# Nanobody design against a DUF4160 domain-containing protein

The target is a DUF4160 domain-containing protein from Bacteroidota.

Target sequence: MPTILIINGYRFYFYSADKNEPAHVHVEKGNGDAKIWLEPIIKPKYFNNYKAKEKKEIVEIVSKNYQLLIDKWYEFFRK

Starting nanobody (numbered sequentially, as is the target): QVQLVESGGGVVQAGGSLRLSCAASGSVDLIHAMAWYRQAPGNVRRLVAAIFVSDGGLNYEDSVRGRFTISRDNAENTVSLQMNSLKPEDTAIYYCNVLLYDEETYVIVHSWGQGTQVTVSS

A model of the two together, with the target as the first chain:
Amino acid sequence: MPTILIINGYRFYFYSADKNEPAHVHVEKGNGDAKIWLEPIIKPKYFNNYKAKEKKEIVEIVSKNYQLLIDKWYEFFRK
Amino acid sequence: QVQLVESGGGVVQAGGSLRLSCAASGSVDLIHAMAWYRQAPGNVRRLVAAIFVSDGGLNYEDSVRGRFTISRDNAENTVSLQMNSLKPEDTAIYYCNVLLYDEETYVIVHSWGQGTQVTVSS
Repeated sequence: MPTILIINGYRFYFYSADKNEPAHVHVEKGNGDAKIWLEPIIKPKYFNNYKAKEKKEIVEIVSKNYQLLIDKWYEFFRK
Repeated sequence: QVQLVESGGGVVQAGGSLRLSCAASGSVDLIHAMAWYRQAPGNVRRLVAAIFVSDGGLNYEDSVRGRFTISRDNAENTVSLQMNSLKPEDTAIYYCNVLLYDEETYVIVHSWGQGTQVTVSS
């Protein structure tokens, strides 16, 4: 489960079992977690134990780091 | 819905300058970021530069850093790309892009302009 980014305490990582899914990123901080689809649009699949401010922060970090995340996804899954 | 009107493309000699402009209209209150992408033949569309509405944060592709400057008008609906010291490898179709943010669902989508050709001749 490689960590791609750590920003503001949020850990952004890939889950190795997700090989056949569309590009996405997992997020964790404290007892909160999330899964965010990257393609074709940035779309949260779920948020657990986050408030609205934290959800907005997560999505903003994903948008600001989009190219890194998508490049690392295809590199990790060799697509 | 956001409509994007691009201008400023063309043909320029290596070492020259161009300024691209893009005006956004419609549901502009949803704009999260404004950006320029480019696509050379046979390649994928790649980020050139972005400016984020919340904090004015800037993001540049490494190959254009120091040569290109993205800016947003204080009217908040026009983004420009000043392109200096142009090289033949900058030849591409340049696309205006906005990121639209939905506060209810936390979804971000792209809206794209039609593209404008920039050709840098040696």

All structures and binding effects described here are computed predictions, not measurements.

## Round 1: Y106D

Y106D appears strongly detrimental to predicted binding. The binder's Y106, in CDR3, rests against target P44, F47 and K55. Aspartate reaches the same residues, but a small charged group is probably a poor replacement for a broad ring on this largely nonpolar patch. Elsewhere, binder E103 gains a salt bridge to target K56, and binder H32 loses its hydrogen bond to target S63. The starting design remains the baseline.

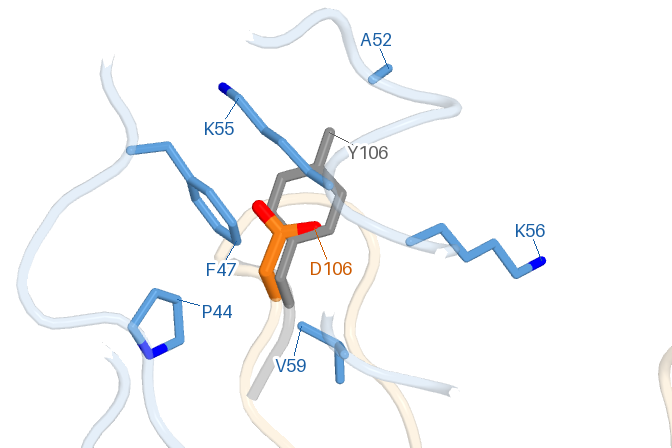
Y106D beside target P44, F47, K55 and K56, with the old side chain in gray, the new one in orange and target residues in blue. In every panel, a dashed line is a polar contact in that particular model; the text follows the consensus of the predictions, so the two can differ.

## Round 2: I108D

Predicted affinity following I108D decreases sharply relative to the baseline. The binder's I108, in CDR3, forms a backbone-to-backbone hydrogen bond with target strand residue I42, while its side chain lies against target I42 and V59. The variant has no reliable modelled placement, so its contacts are unknown. A plausible cause is the cost of burying a charge between hydrophobic residues. I108 stays.

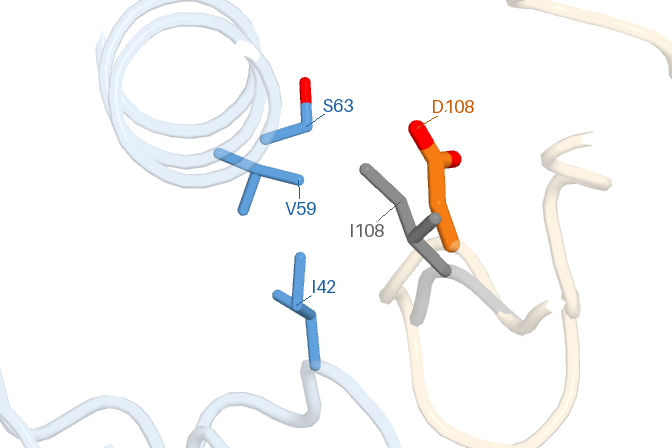
I108D overlaid on the earlier design's pose, with target I42, V59 and S63.

## Round 3: T105R

Under T105R, predicted affinity holds steady. Threonine and arginine at this CDR3 position both only graze target P44, which suggests that the side chain contributes little. A salt bridge appears between binder framework residue R46 and target D71, without an overall benefit. The substitution is not kept.

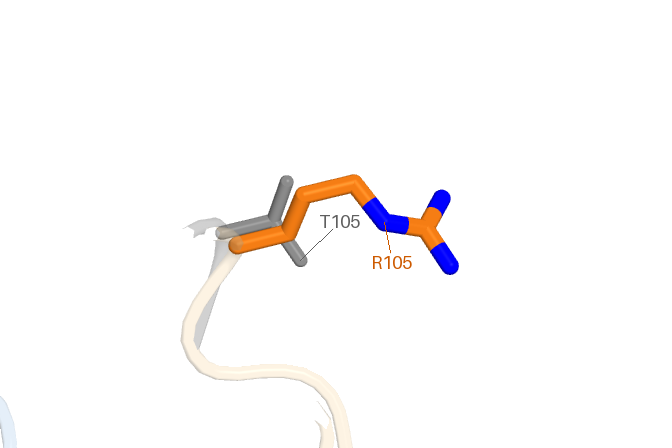
T105R, with no target residue near enough to be drawn.

## Round 4: D55A and Y106E

Binding-wise, the variant with D55A and Y106E is predicted to be severely impaired. In the baseline, binder D55 in CDR2 forms a salt bridge with target K64, and binder Y106 covers target P44, F47 and K55. The variant cannot be placed with confidence. Another acid at position 106 echoes round 1, but removing the charge at 55 may also contribute. Both substitutions are dropped.

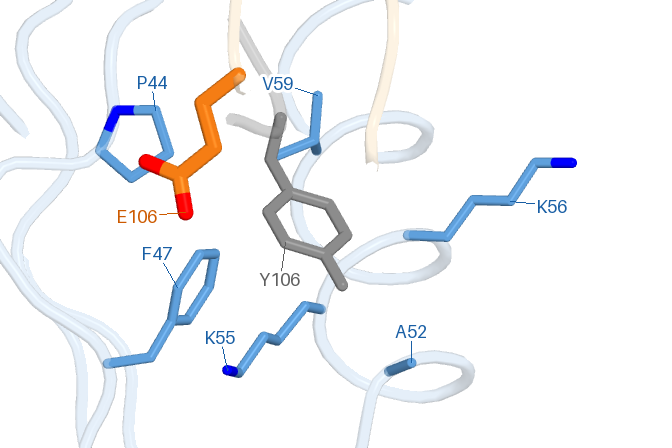
Y106E overlaid on the earlier design's pose, with target P44, F47, K55 and K56.

## Round 5: F52Y and N59R

The complex carrying F52Y and N59R, both in CDR2, is predicted to bind less tightly than the baseline. Binder F52 lies against target helix residues S63 and K64, whereas tyrosine keeps only the K64 contact. Arginine at binder position 59 preserves asparagine's hydrogen bond to the target K64 backbone. The added hydroxyl may shift the ring away from S63, although neither substitution is tested alone. The baseline is unchanged.

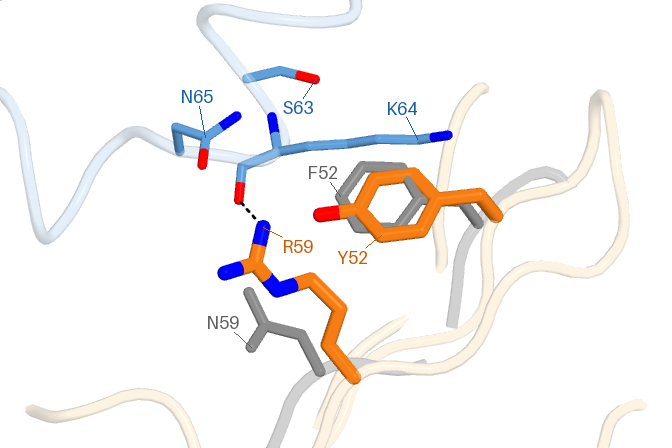
F52Y and N59R with target S63, K64 and N65.

## Round 6: Y101F and Y106G

With Y101F and Y106G together, predicted binding suffers heavily. In the baseline, binder Y101 in CDR3 leans on target K56, and binder Y106 on target P44, F47 and K55. No dependable pose emerges for the variant. Y101F removes only a hydroxyl, while Y106G removes a whole side chain and loosens the loop, so the glycine is the likelier cause. Both tyrosines stay.

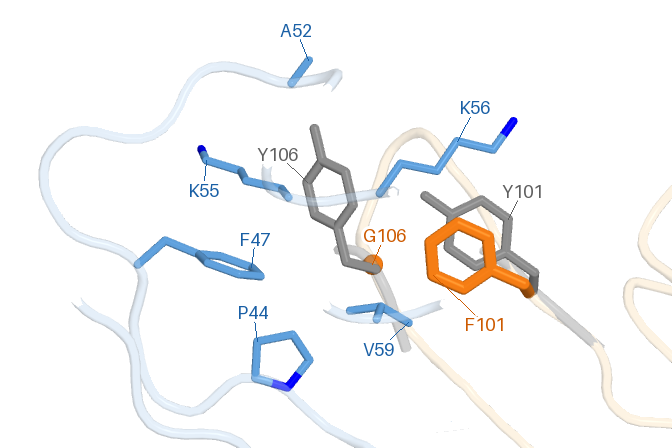
Y106G and Y101F overlaid on the earlier design's pose, with target P44, F47, K55, K56 and V59.

## Round 7: D102F

D102F appears beneficial to predicted binding. Neither aspartate nor phenylalanine at this CDR3 position makes lasting contact with the target, so local contacts do not explain the gain. Binder R46 now meets target Q67 and forms a salt bridge with target D71, though that bridge brought no benefit in round 3. An indirect effect on loop shape or charge is possible. D102F joins the baseline.

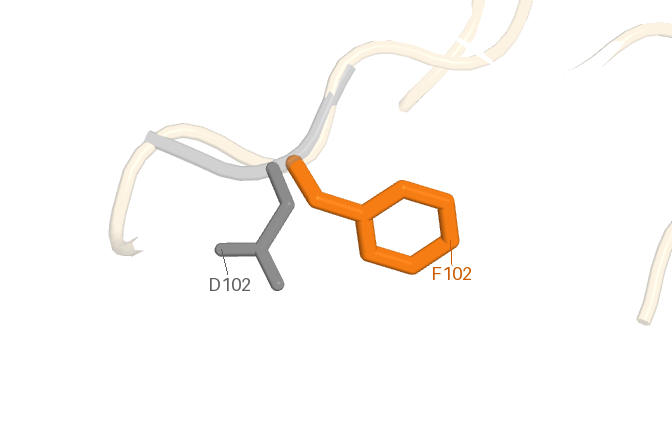
D102F, with no target residue within drawing range.

## Round 8: V107K

Following V107K, predicted affinity falls far below that of the baseline. The binder's V107, in CDR3, sits against target I41 and K43, and the lysine variant yields no trustworthy pose. Lysine would bring a positive charge near K43 and remove a β-branched residue suited to strand pairing, either of which could explain the loss. V107 is retained.

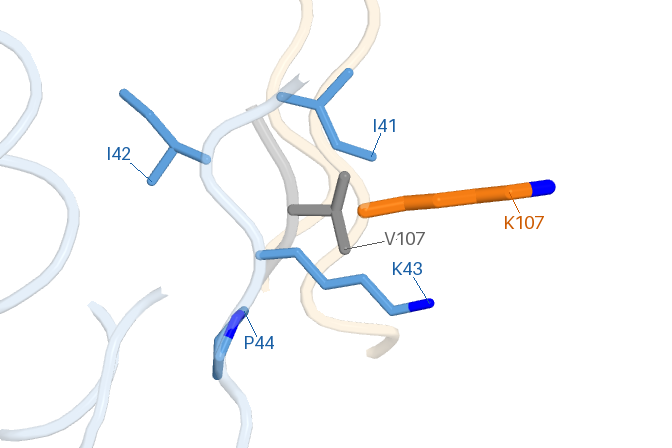
V107K overlaid on the earlier design's pose, with target I41, I42, K43 and P44.

## Round 9: L99M

Under L99M, predicted affinity goes up. Leucine at this CDR3 position only brushes target S63, while methionine settles against both S63 and Y66 of the target. Binder Y101 also gains contact with target V59. The longer, more flexible side chain seems to fill space that leucine cannot reach, without introducing a charge. L99M is carried forward alongside D102F.

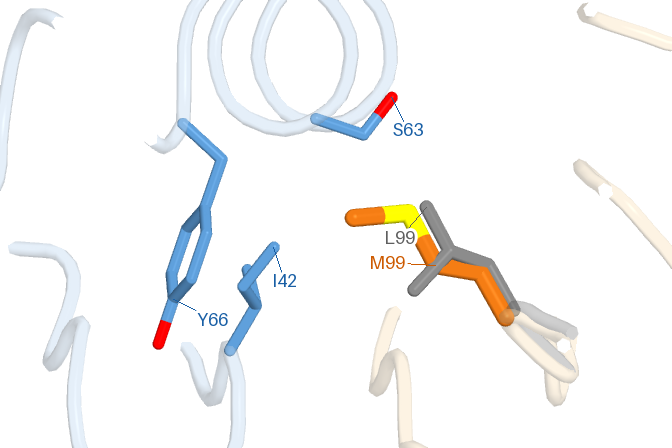
L99M with target I42, S63 and Y66.

## Round 10: S54T and N59D

The variant with S54T and N59D is impaired in predicted binding. In the current baseline, binder S54 in CDR2 has only marginal contact with target E60 and K64, and threonine grazes E60 alone. Aspartate at binder position 59 loses the hydrogen bond to the target K64 backbone, plausibly because it lacks asparagine's side-chain donor.

Binder framework residue L47 also loses a backbone hydrogen bond to target Q67, while binder E103 gains a salt bridge to target K56. The lost hydrogen bonds may account for the decline, but the two substitutions cannot be separated. Neither is kept.

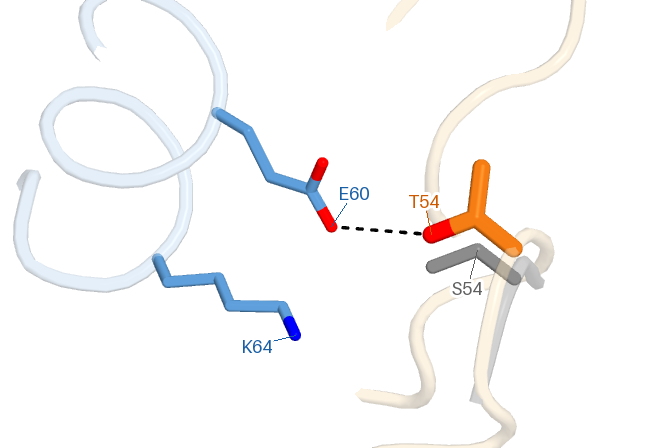
S54T with target E60 and K64.

## Round 11: D55F

The D55F complex is expected to bind less tightly than the baseline. Binder D55 forms a salt bridge with target K64, and phenylalanine trades it for packing against target E60 and K64. On this charged stretch of helix, a complementary charge appears to be worth more than added nonpolar surface. D55 stays.

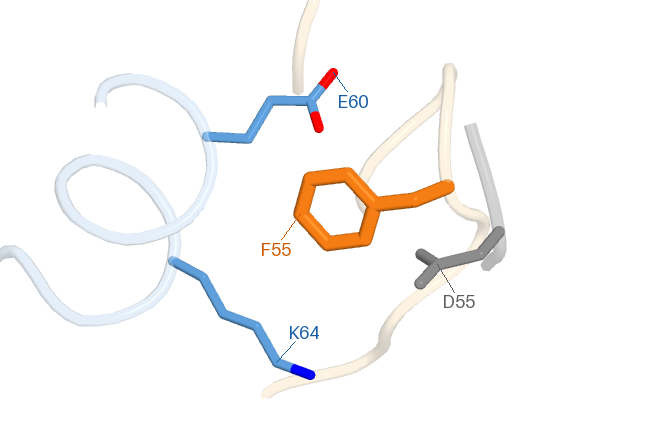
D55F with target E60 and K64.

## Round 12: S54R and H110F

In the case of S54R with H110F, predicted binding improves. Serine at binder position 54 is only loosely in touch with target E60 and K64, whereas arginine reaches E60 and forms a salt bridge. In CDR3, binder H110 skims target P40 and Y66, but phenylalanine nestles against target I41, I42 and Y66, a hydrophobic patch that should suit a nonpolar ring.

Binder M99 gives up its contact with target Y66, and binder Y101 its contact with target K56. Either substitution, or both, could supply the gain, and they enter the baseline together.

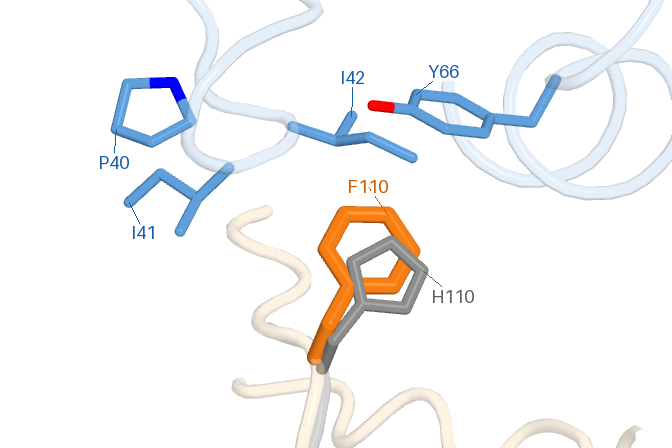
H110F with target P40, I41, I42 and Y66.

## Round 13: N59K

N59K appears inconsequential for predicted binding. In this baseline, binder N59 makes only slight contact with target K64. Lysine lies along that residue and hydrogen-bonds to its backbone, but the extra contact brings no net gain, perhaps because it costs a flexible side chain its freedom. N59 is retained.

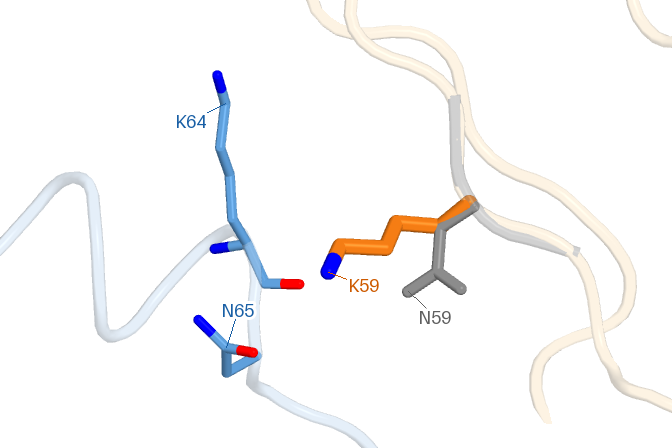
N59K with target K64 and N65.

## Round 14: D55E and I108Y

Predicted affinity following D55E and I108Y decreases relative to the baseline. Like aspartate, glutamate at binder position 55 pairs with target K64 while sitting near the like-charged target E60. Tyrosine at binder position 108 keeps the backbone hydrogen bond to target I42 and the packing on I42 and V59, and adds target S63.

Elsewhere, binder Y106 gains contact with target V59, binder R54 comes close to the positive target K56, and binder L47 loses its backbone hydrogen bond to target Q67. A bulkier residue may be nudging the binder out of position, though neither substitution can be singled out. Both are dropped.

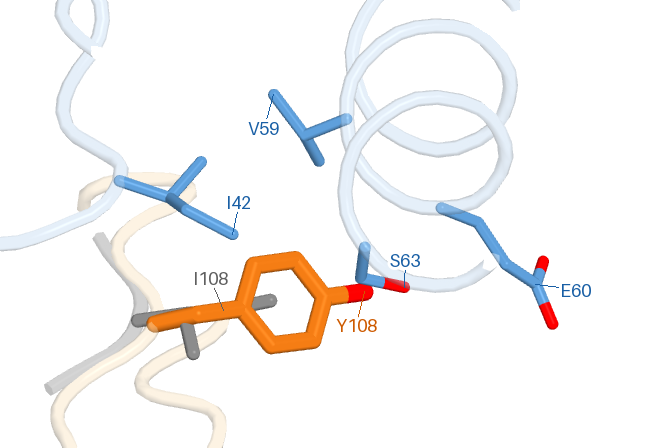
I108Y with target I42, V59, E60 and S63.

## Round 15: T105L

Under T105L, predicted affinity stays level. Leucine at binder position 105, like threonine and the arginine of round 3, hardly reaches target P44. Polar, charged and hydrophobic side chains all fare alike, as expected at the edge of an interface. The baseline keeps T105.

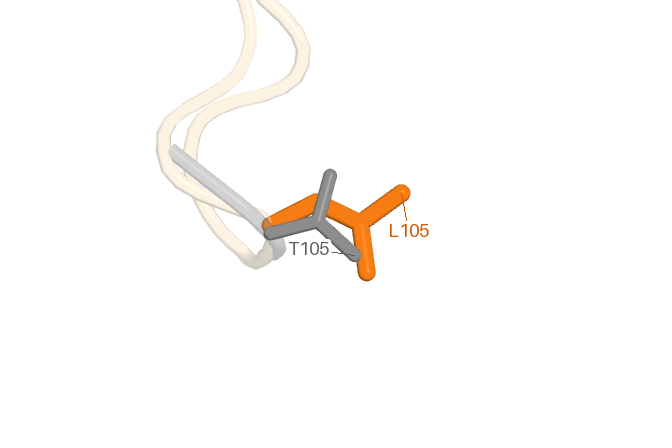
T105L, with no target residue close enough to show.

## Round 16: F102Y

Binding-wise, the F102Y variant is predicted to be unchanged. Neither ring at binder position 102 contacts the target consistently, so the hydroxyl has no evident partner there. Whatever phenylalanine offers over the original aspartate, tyrosine seems to offer too. F102 stays.

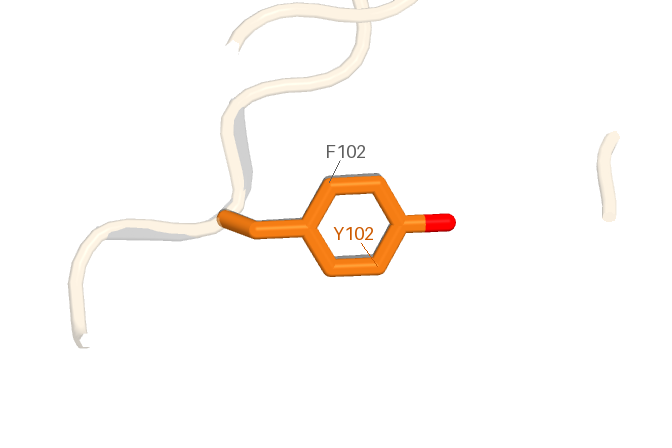
F102Y, with no target residue near enough to appear.

## The resulting design

The best design is the baseline set in round 12, which carries S54R, L99M, D102F and H110F. It is predicted to bind far better than the starting nanobody, and its interface is modelled with confidence.

Final sequence: QVQLVESGGGVVQAGGSLRLSCAASGSVDLIHAMAWYRQAPGNVRRLVAAIFVRDGGLNYEDSVRGRFTISRDNAENTVSLQMNSLKPEDTAIYYCNVMLYFEETYVIVFSWGQGTQVTVSS

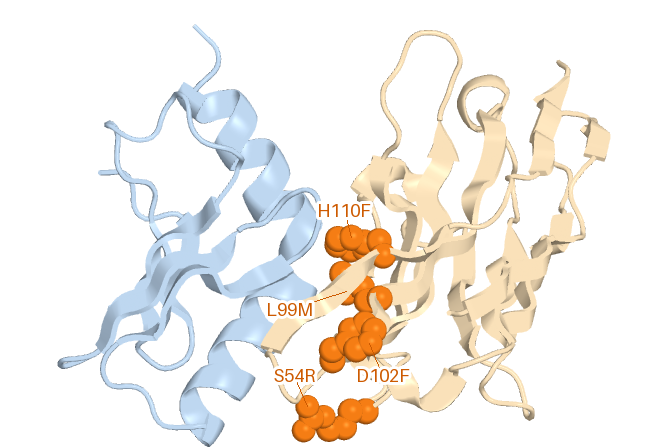
The whole final complex, with the target in pale blue, the binder in pale orange and the side chains that differ from the start as orange spheres.

## What this target wants from a binder

The predictions favor a largely hydrophobic CDR3 laid along the target's strand. Binder I108 pairs with the backbone of target I42 and fits against I42 and V59, flanked by binder V107 on target K43 and binder V109 on target I41. A large aromatic at binder position 106 covers target P44, F47, K55 and K56. Binder M99 and Y101 meet target S63 and V59, and binder F110, introduced together with R54, covers target I41, I42 and Y66.

Along the target's helical surface, the predictions favor complementary charges: binder R54 with target E60, D55 with K64, and framework R46 with D71. Binder F52 rests on target S63 and K64, while binder H32 and L47 hydrogen-bond to target S63 and Q67, respectively. An aromatic is preferred over aspartate at binder position 102 despite the lack of steady contact, and position 105 tolerates varied side chains.

The clearest things to avoid are aspartate at binder positions 106 or 108, lysine at 107, and giving up the salt bridge at 55 for a hydrophobic ring. Every variant that loses the ring at 106 is predicted to bind far more weakly.